# Shaping a nanobody against a Clostridium DUF6514 protein

The target is a DUF6514 family protein from Clostridium.

Target sequence: MLLNREVTTQYSHNSERKYIYRITEDLLDGIKEYGIEVIREDKSEGIITRCVREEVKHISSKKEWVFQILSILSRNEVSPIHLVDVIGEYMDSSSCLV

Starting nanobody, numbered sequentially: QVQLVESGGGLVQAGGSLRLSCAASGSTSGIEYVGWYRQAPGKQRELVATIFRGGSTMYADSVKGRFTISRDNAKNTVYLQMNSLKPEDTAVYYCRHAIDNGYTPLYYWGQGTQVTVSS

The predicted pose of the binder on its target:
């Protein structure tokens, strides 16, 4: 099951930016692991002019923890260009998580 | 381009409090999140607290309940209130601003402020 959140921001009359935040899943050594994918779509005059995508796999086997991360990312409209930095700081600093 | 000035460090006895400030000037409109980091001698730099543009905060477990990150947008300043300080909190504290200028991630660091907690 994929959890999905979308946030759209208008920054001019004919221009908008849409963020898509998804929980992803796959197997690591037979154990289900969850990750996060972030997509940003920039539109101008109804046409997608730029699409940026980033994904971090295998954040945790604990879905609720990954969902908490997803909620913070989407609430704050964190760009995919910062996804690796944000995850790296919180996952590598595991003290925030334990 | 962003310039960061950290202040508020010093020497304090265990159990005491300090408030660090990180004032930003220049092109501050693209700030997405601000983090406080610390580095003790011989250790890797570690993230202590983060505040996002939307107001959400996150803390390292070692400081949770003792440190509070906050922001004054009118002054372009981020604070770290440090209470119940321990000798283990002794480090150089740095702020980092993460900037999204629309296309490229930019990261700016302050020069650091020393916090020393005596037992």
């Amino acid at each position: 099951m994929l959890l999905n959140r979308e946030v759209t921001t208008q920054y001019s009359h004919n221009s908008e930016r849409k963020y898509i935040y998804r929980i992803t899943e796959d197997l690591l050594d037979g154990i289900k692991e969850y990750g996060i994918e972030v997509i940003r779509e920039d539109k101008s005059e109804g046409i997608i002019t730029r699409c940026v995508r980033e994904e971090v796999k295998h954040i945790s086997s604990k879905k609720e923890w990954v969902f908490q991360i997803l909620s913070i990312l989407s609430r704050n409209e964190v760009s995919p260009i910062h996804l690796v930095d944000v995850i790296g700081e919180y996952m590598d600093s595991s003290s925030c998580l334990v | 381009q962003v310039q960061l000035v950290e202040s508020g460090g010093g020497l304090v006895q265990a159990g005491g409090s300090l408030r660090l400030s990180c004032a930003a000037s220049g092109s501050t409109s693209g700030i997405e999140y601000v983090g406080w980091y610390r580095q003790a001698p011989g250790k890797q730099r570690e993230l202590v607290a983060t505040i996002f543009r939307g107001g959400s905060t996150m803390y390292a477990d070692s400081v949770k309940g003792r440190f509070t990150i906050s922001r004054d947008n009118a002054k372009n300043t981020v604070y770290l209130q440090m209470n119940s300080l321990k000798p283990e909190d002794t480090a150089v504290y740095y702020c980092r601003h993460a900037i999204d200028n629309g296309y490229t991630p930019l990261y700016y660091w302050g020069q650091g402020t020393q916090v020393t907690v005596s037992s």

All structures and outcomes here come from a prediction model, not from measurement, and real binding may differ.

## Around the target's His82

Trial 1 makes the changes E32S, R96N and L106Q. The binder's Glu32 rests against target His82, Leu106 grazes it, and Arg96 forms a salt bridge with target Asp85. For this variant, predicted affinity holds about steady, so the starting design remains the running best. Ser32 and Gln106 only brush His82, and Asn96 loses the bridge. New backbone hydrogen bonds elsewhere may compensate.

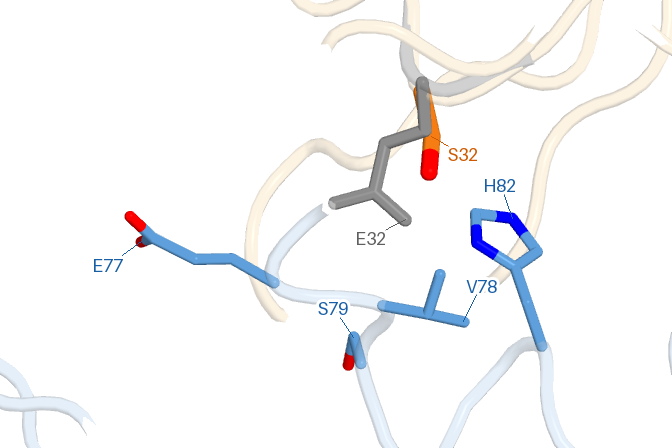
E32S beside target Val78, Ser79 and His82, with the old side chain gray, the new one orange and target residues blue. These views use one predicted model apiece and draw its polar contacts as dashes; the discussion ignores those that don't recur across predictions.

## CDR2 and the neighbouring loops

Trial 2 pairs F52A with Y107M. Phe52 lies against target Asn76, Val78 and Val86, and Tyr107 against target His82 and Asp85. Carrying both changes, the binder is predicted to interact far more weakly than the running best. No reliable pose emerges. Lost aromatic packing is a plausible cause, at either position.

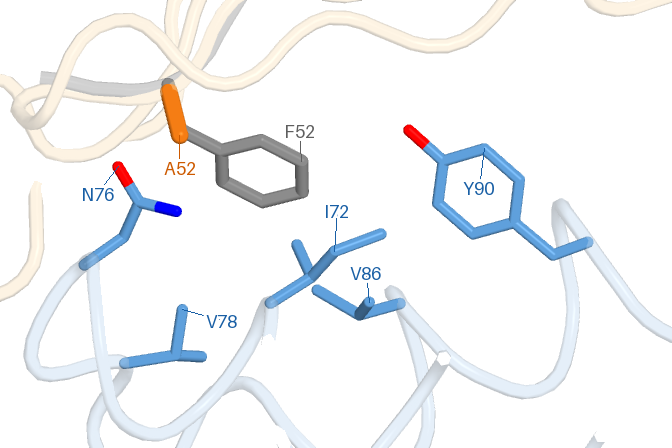
F52A, laid onto the earlier pose, near target Asn76, Val78 and Val86.

Trial 3 alters the binder by G30N, S56D and L106N. Ser56 hydrogen-bonds to target Arg75 and Asn76, Leu106 grazes target His82, and Gly30 has no steady partner. The predicted grip tightens, making this the running best. Asp56 keeps the Asn76 bond, contacts target Ile72 and forms a salt bridge with Arg75. Neither new asparagine adds a contact, so the charge pair is the likeliest explanation, though it is not tested alone.

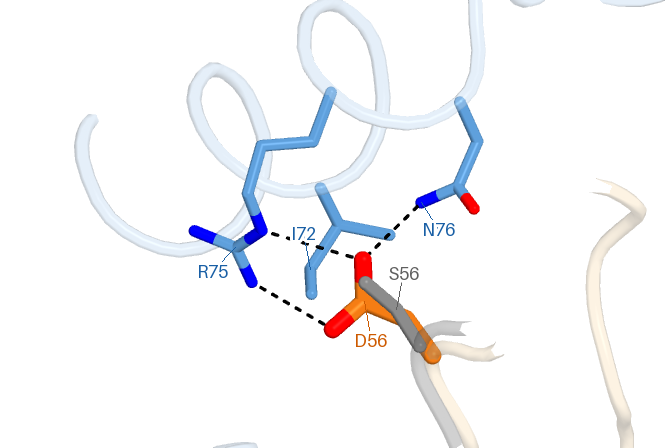
S56D beside target Ile72, Arg75 and Asn76.

Trial 4 makes Y33V in CDR1, where Tyr33 touches target His82 and Val86 and hydrogen-bonds to Asp85. For this variant, computed affinity declines. Valine keeps only the Val86 contact, probably because it is too short and nonpolar to engage the rest of that helical surface.

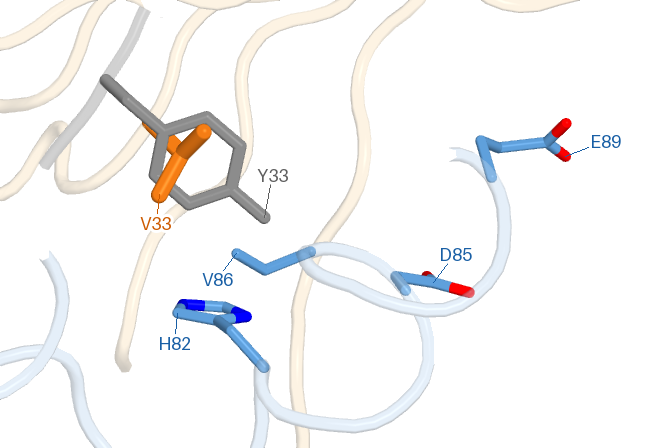
Y33V beside target His82, Asp85, Val86 and Glu89.

Trial 5 brings I99E and Y103N to CDR3. The Ile99 backbone bonds to target His82, and Tyr103 leans on target Arg50. With these changes, the modelled interaction is weaker than that of the running best. Glu99 retains the backbone bond, and Asn103 hydrogen-bonds to Arg50. That bond may be a poor substitute for ring packing, or the added charge may be costly.

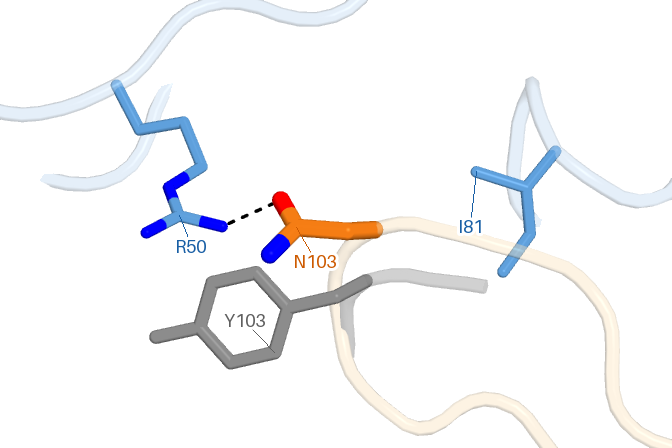
Y103N beside target Arg50 and Ile81.

Trial 6 introduces F52V, M58I and P105M. Phe52 here touches target Ile72 as well as its earlier partners, Met58 meets target Glu89 and Tyr90, and Pro105 skims target Ile81 and His82. The predicted grip loosens greatly, leaving no trustworthy pose. Shrinking Phe52 is again a suspect, but the other changes could contribute.

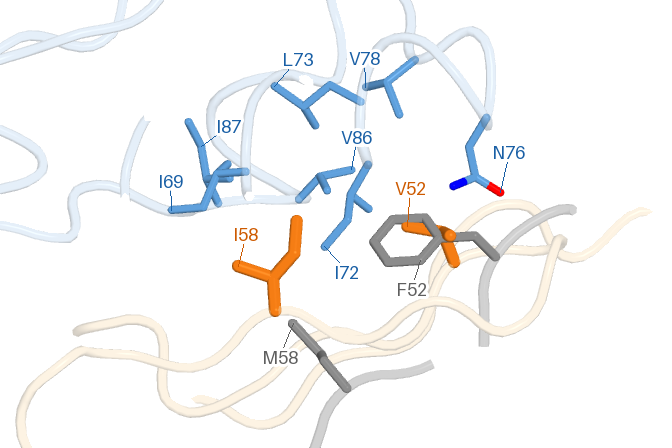
F52V and M58I near target Ile72, Asn76, Val78 and Val86.

## Positions in CDR1 and CDR3

Trial 7 combines S29F and I99L. Ser29 has no lasting contact, while the Ile99 backbone bonds to target His82. For this variant, predicted affinity improves, and it becomes the running best. Phe29 rests on target Tyr11, and Leu99 only brushes target Ile81 and His82. Binder Arg53 gains hydrogen bonds to target Tyr19 and the Glu77 backbone, so the benefit may come from loop repositioning as well as aromatic packing.

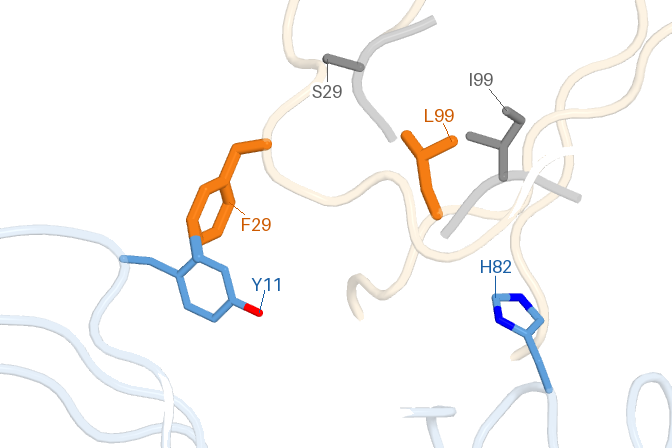
I99L and S29F with target Tyr11 and His82.

Trial 8 makes F29S, N101D and N106L. Phe29 touches target Tyr11, Asn101 hydrogen-bonds to target Arg50, and the Asn106 backbone now bonds to target His82. Carrying these changes, the binder is expected to interact far more weakly than the running best. All those contacts disappear, as does the bond from binder Arg53 to Tyr19, and the losses probably add up.

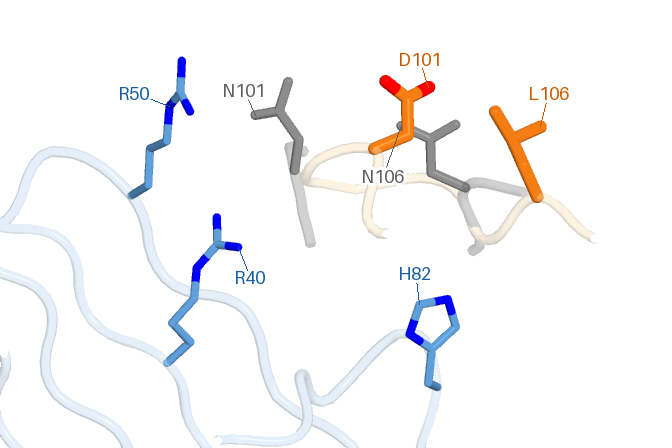
N101D and N106L with target Arg40, Arg50 and His82.

## The valine patch and the surfaces facing CDR3

Trial 9 alters the binder by F52D alone, replacing the ring that covers target Asn76, Val78 and Val86. Its modelled grip loosens sharply, and no dependable pose is found. Aspartate likely fills the space poorly and would have to shed water to sit against the nonpolar valines.

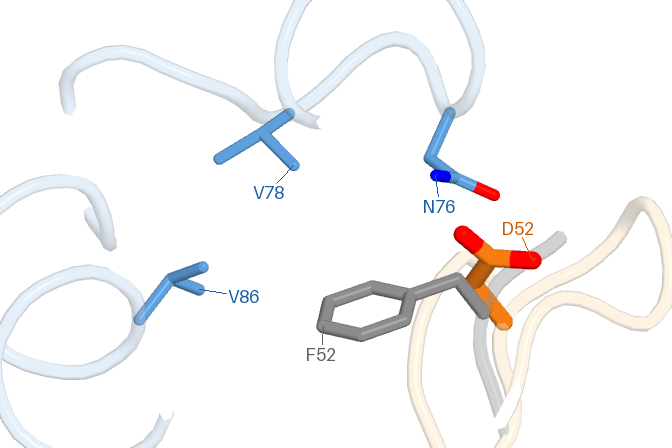
F52D, laid onto the earlier pose, with target Asn76, Val78 and Val86.

Trial 10 combines F29S, T104Q and N106I. Phe29 contacts target Tyr11, Thr104 grazes target Ile81, and Asn106 bonds to target His82. For this variant, expected affinity declines. Gln104 stays peripheral, while the Tyr11 contact and the Asn106 bond vanish, suggesting that positions 29 and 106 matter more here.

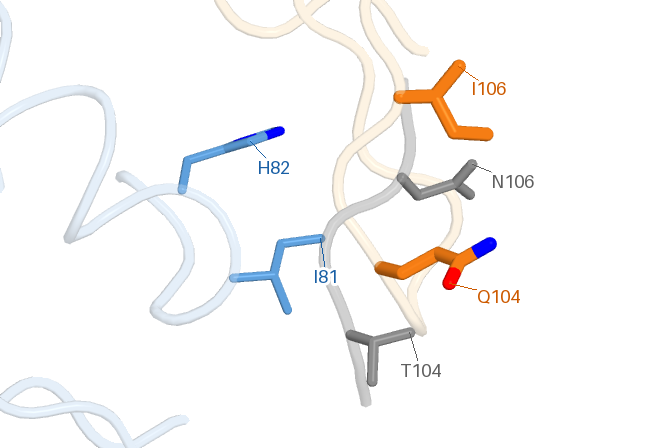
N106I and T104Q beside target Ile81 and His82.

Trial 11 makes G102W, at a glycine whose backbone bonds to target Arg40. With tryptophan, the predicted interaction roughly matches that of the running best, which is retained. Trp102 keeps the bond and spreads over target Arg17, Arg40, Asp42 and Arg50. However, binder Arg53 and Gly54 lose hydrogen bonds, perhaps cancelling the value of the added surface.

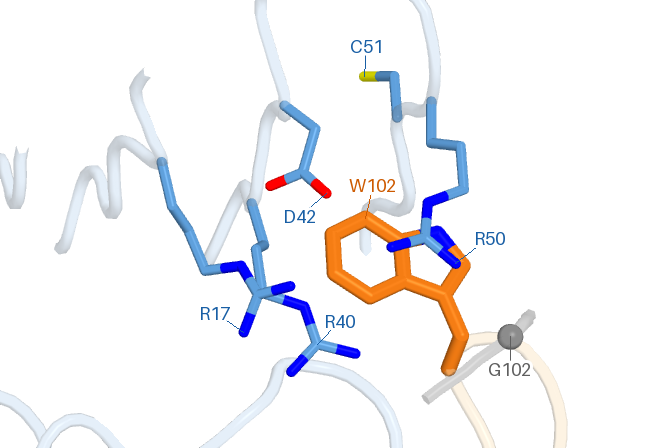
G102W among target Arg17, Arg40, Asp42 and Arg50.

Trial 12 introduces F52I, G54P and Y103F. Phe52 covers the target's valine patch, the Gly54 backbone bonds to target Asn76, and Tyr103 lies on target Arg50 and Val52. The computed grip becomes far looser, with no credible pose. Isoleucine may be unable to replace a flat ring despite being hydrophobic, and proline may distort CDR2.

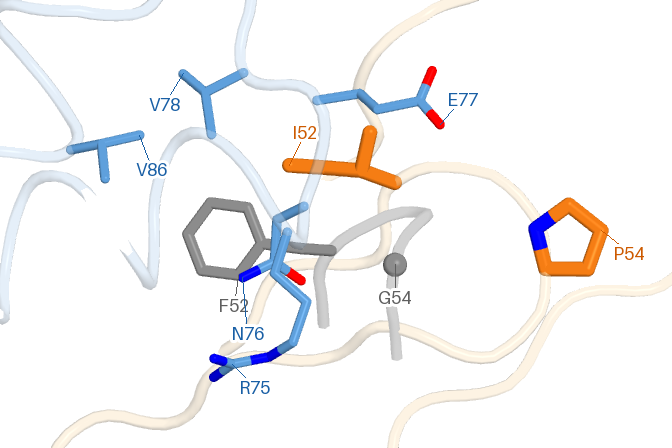
F52I and G54P near target Asn76, Val78 and Val86.

Trial 13 restores starting residues through N30G, L99I and N106L. Asn30 brushes target Arg17, Leu99 skims target Ile81 and His82, and Asn106 bonds to that histidine. For this variant, predicted affinity falls. The backbone bond to His82 passes from position 106 to 99, and binder Arg53 loses its bonds to Tyr19 and Glu77. This loop arrangement appears less favorable.

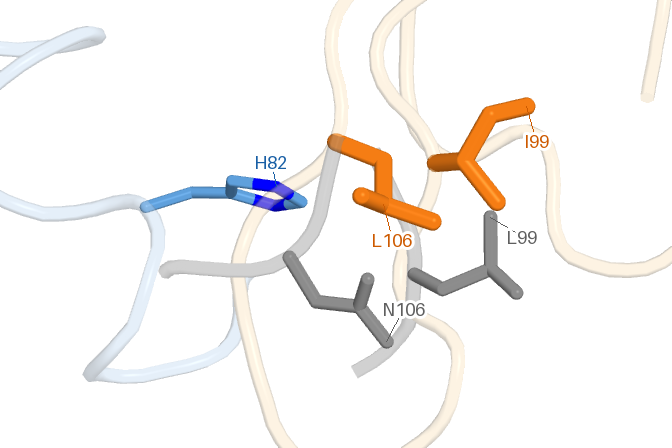
L99I and N106L around target His82.

Trial 14 makes F29L, F52D and R96K. Phe29 touches target Tyr11, Phe52 covers the valine patch, and Arg96 pairs with target Asp85 and Glu89. Carrying these changes, the binder has a far weaker predicted interaction than the running best and cannot be placed reliably. F52D did this alone, so little can be learned about its companions.

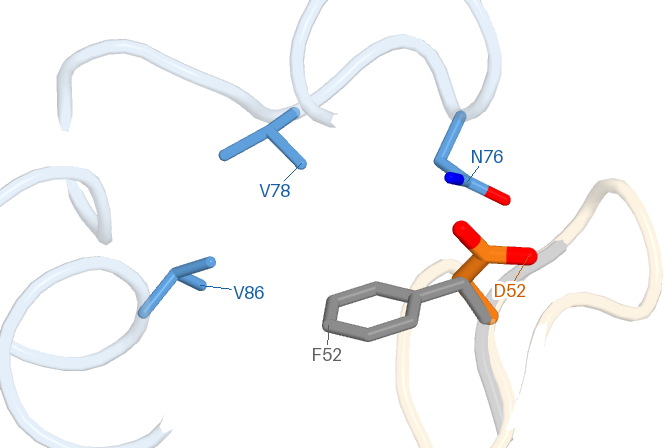
F52D, overlaid on the earlier pose, beside target Asn76, Val78 and Val86.

## Charged surfaces and the helix at His82

Trial 15 alters the binder by F29L, Y103K and Y107R. Phe29 rests on target Tyr11, Tyr103 on target Arg50 and Val52, and Tyr107 on target His82. The predicted grip loosens greatly, and the pose shifts. Arg107 gains a salt bridge to target Asp85, but Leu29 loses contact and Lys103 scarcely reaches Arg50. Lost ring packing and repulsion between Lys103 and Arg50 may outweigh the bridge.

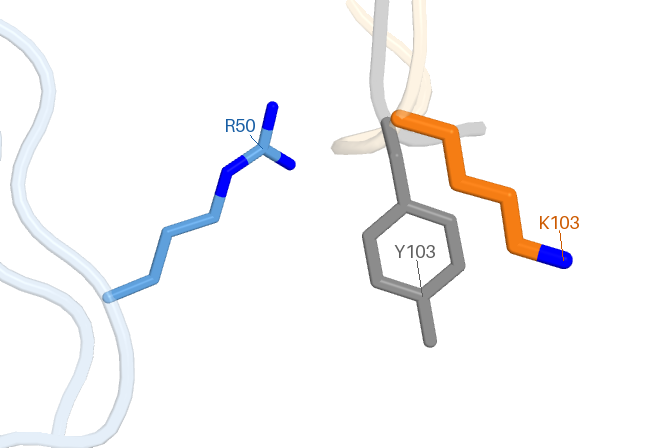
Y103K near target Arg50, with the old binder laid onto the new pose.

Trial 16 makes Y33R, replacing the tyrosine that touches target His82 and Val86 and bonds to Asp85. For this variant, modelled affinity improves, giving a new running best. Arg33 keeps the Val86 contact and forms a salt bridge with target Glu89. Binder Tyr107 gains a bond to Asp85 as binder Arg96 loses its bridge there. Unlike valine, arginine offers both a long hydrocarbon stem and a positive tip, which likely suits this acidic helix.

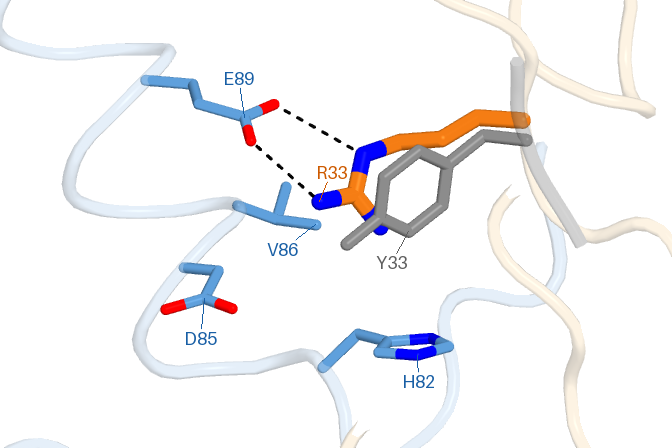
Y33R beside target His82, Asp85, Val86 and Glu89.

Trial 17 makes N106L alone, where the Asn106 backbone bonds to target His82. With leucine, the expected interaction is weaker than that of the running best. The bond disappears, and binder Arg53 sits near the like charge of target Arg17. Asparagine may help position the loop, which would explain why a side chain matters to a backbone contact.

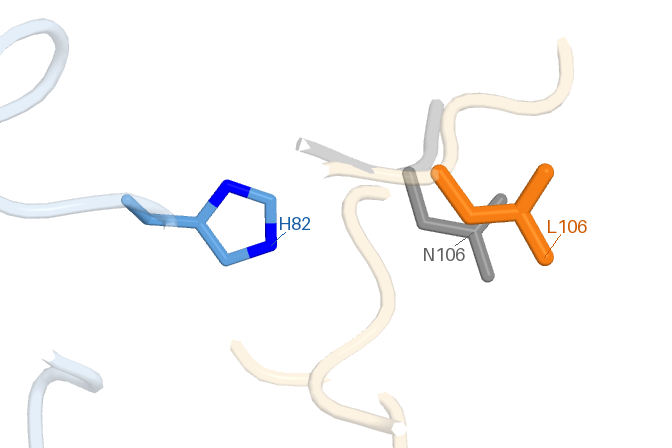
N106L beside target His82.

Trial 18 introduces R96Y and D100Q. Arg96 pairs with target Glu89, while Asp100 forms salt bridges with target Arg17 and Arg40 and hydrogen bonds with Tyr19 and Ser79. The predicted grip stays about as it was, and the changes are not kept. Tyr96 only grazes Glu89, but Gln100 hydrogen-bonds to the aspartate's former partners, and binder Arg53 forms a salt bridge with target Glu77. These contacts may offset the lost charge pairs.

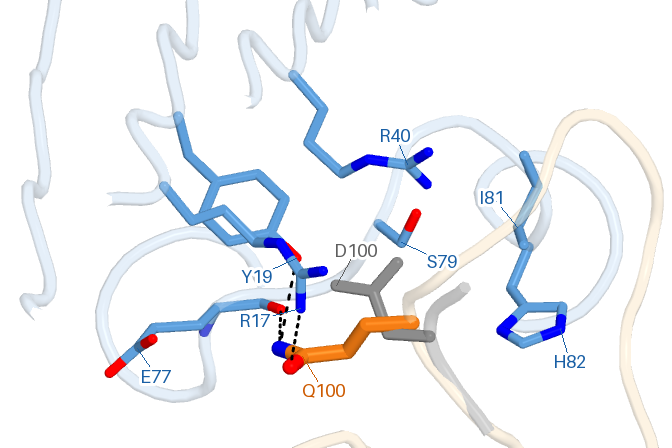
D100Q among target Arg17, Tyr19, Arg40, Glu77 and Ser79.

## The whole interface

The overall best comes from trial 16 and carries S29F, G30N, Y33R, S56D, I99L and L106N. It is predicted to bind far better than the start, with a confidently modelled interface.

Final sequence: QVQLVESGGGLVQAGGSLRLSCAASGSTFNIERVGWYRQAPGKQRELVATIFRGGDTMYADSVKGRFTISRDNAKNTVYLQMNSLKPEDTAVYYCRHALDNGYTPNYYWGQGTQVTVSS

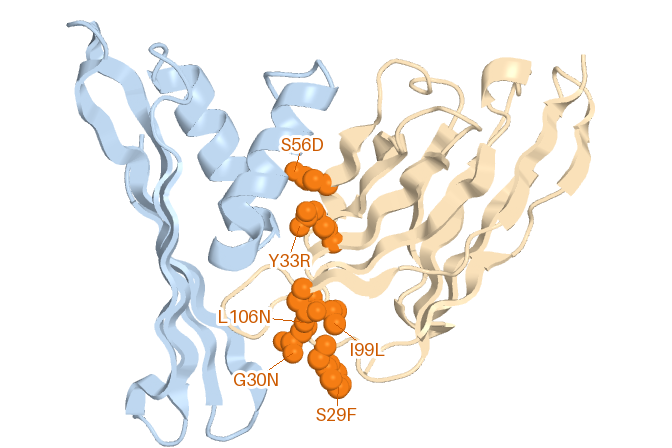
The final complex, with the target pale blue, the binder pale orange and side chains that differ from the start as orange spheres.

The predictions favor a binder with Phe52 over target Val78 and Val86, flanked by complementary charges: Arg33 facing target Glu89 and, less firmly established, Asp56 facing target Arg75. In CDR3 they favor Asn106 at target His82 and probably the rings of Tyr103 and Tyr107. Position 100 supports a polar network that either aspartate or glutamine seems able to supply, and Arg96 appears replaceable. Phe29 and Leu99 help as a pair, although the contact with target Tyr11 is not among the final design's main ones.

The predictions argue against aspartate at 52, valine at 33 and leucine at 106. Every variant lacking Phe52 fares far worse, and a new contact offers little when established ones are lost in exchange.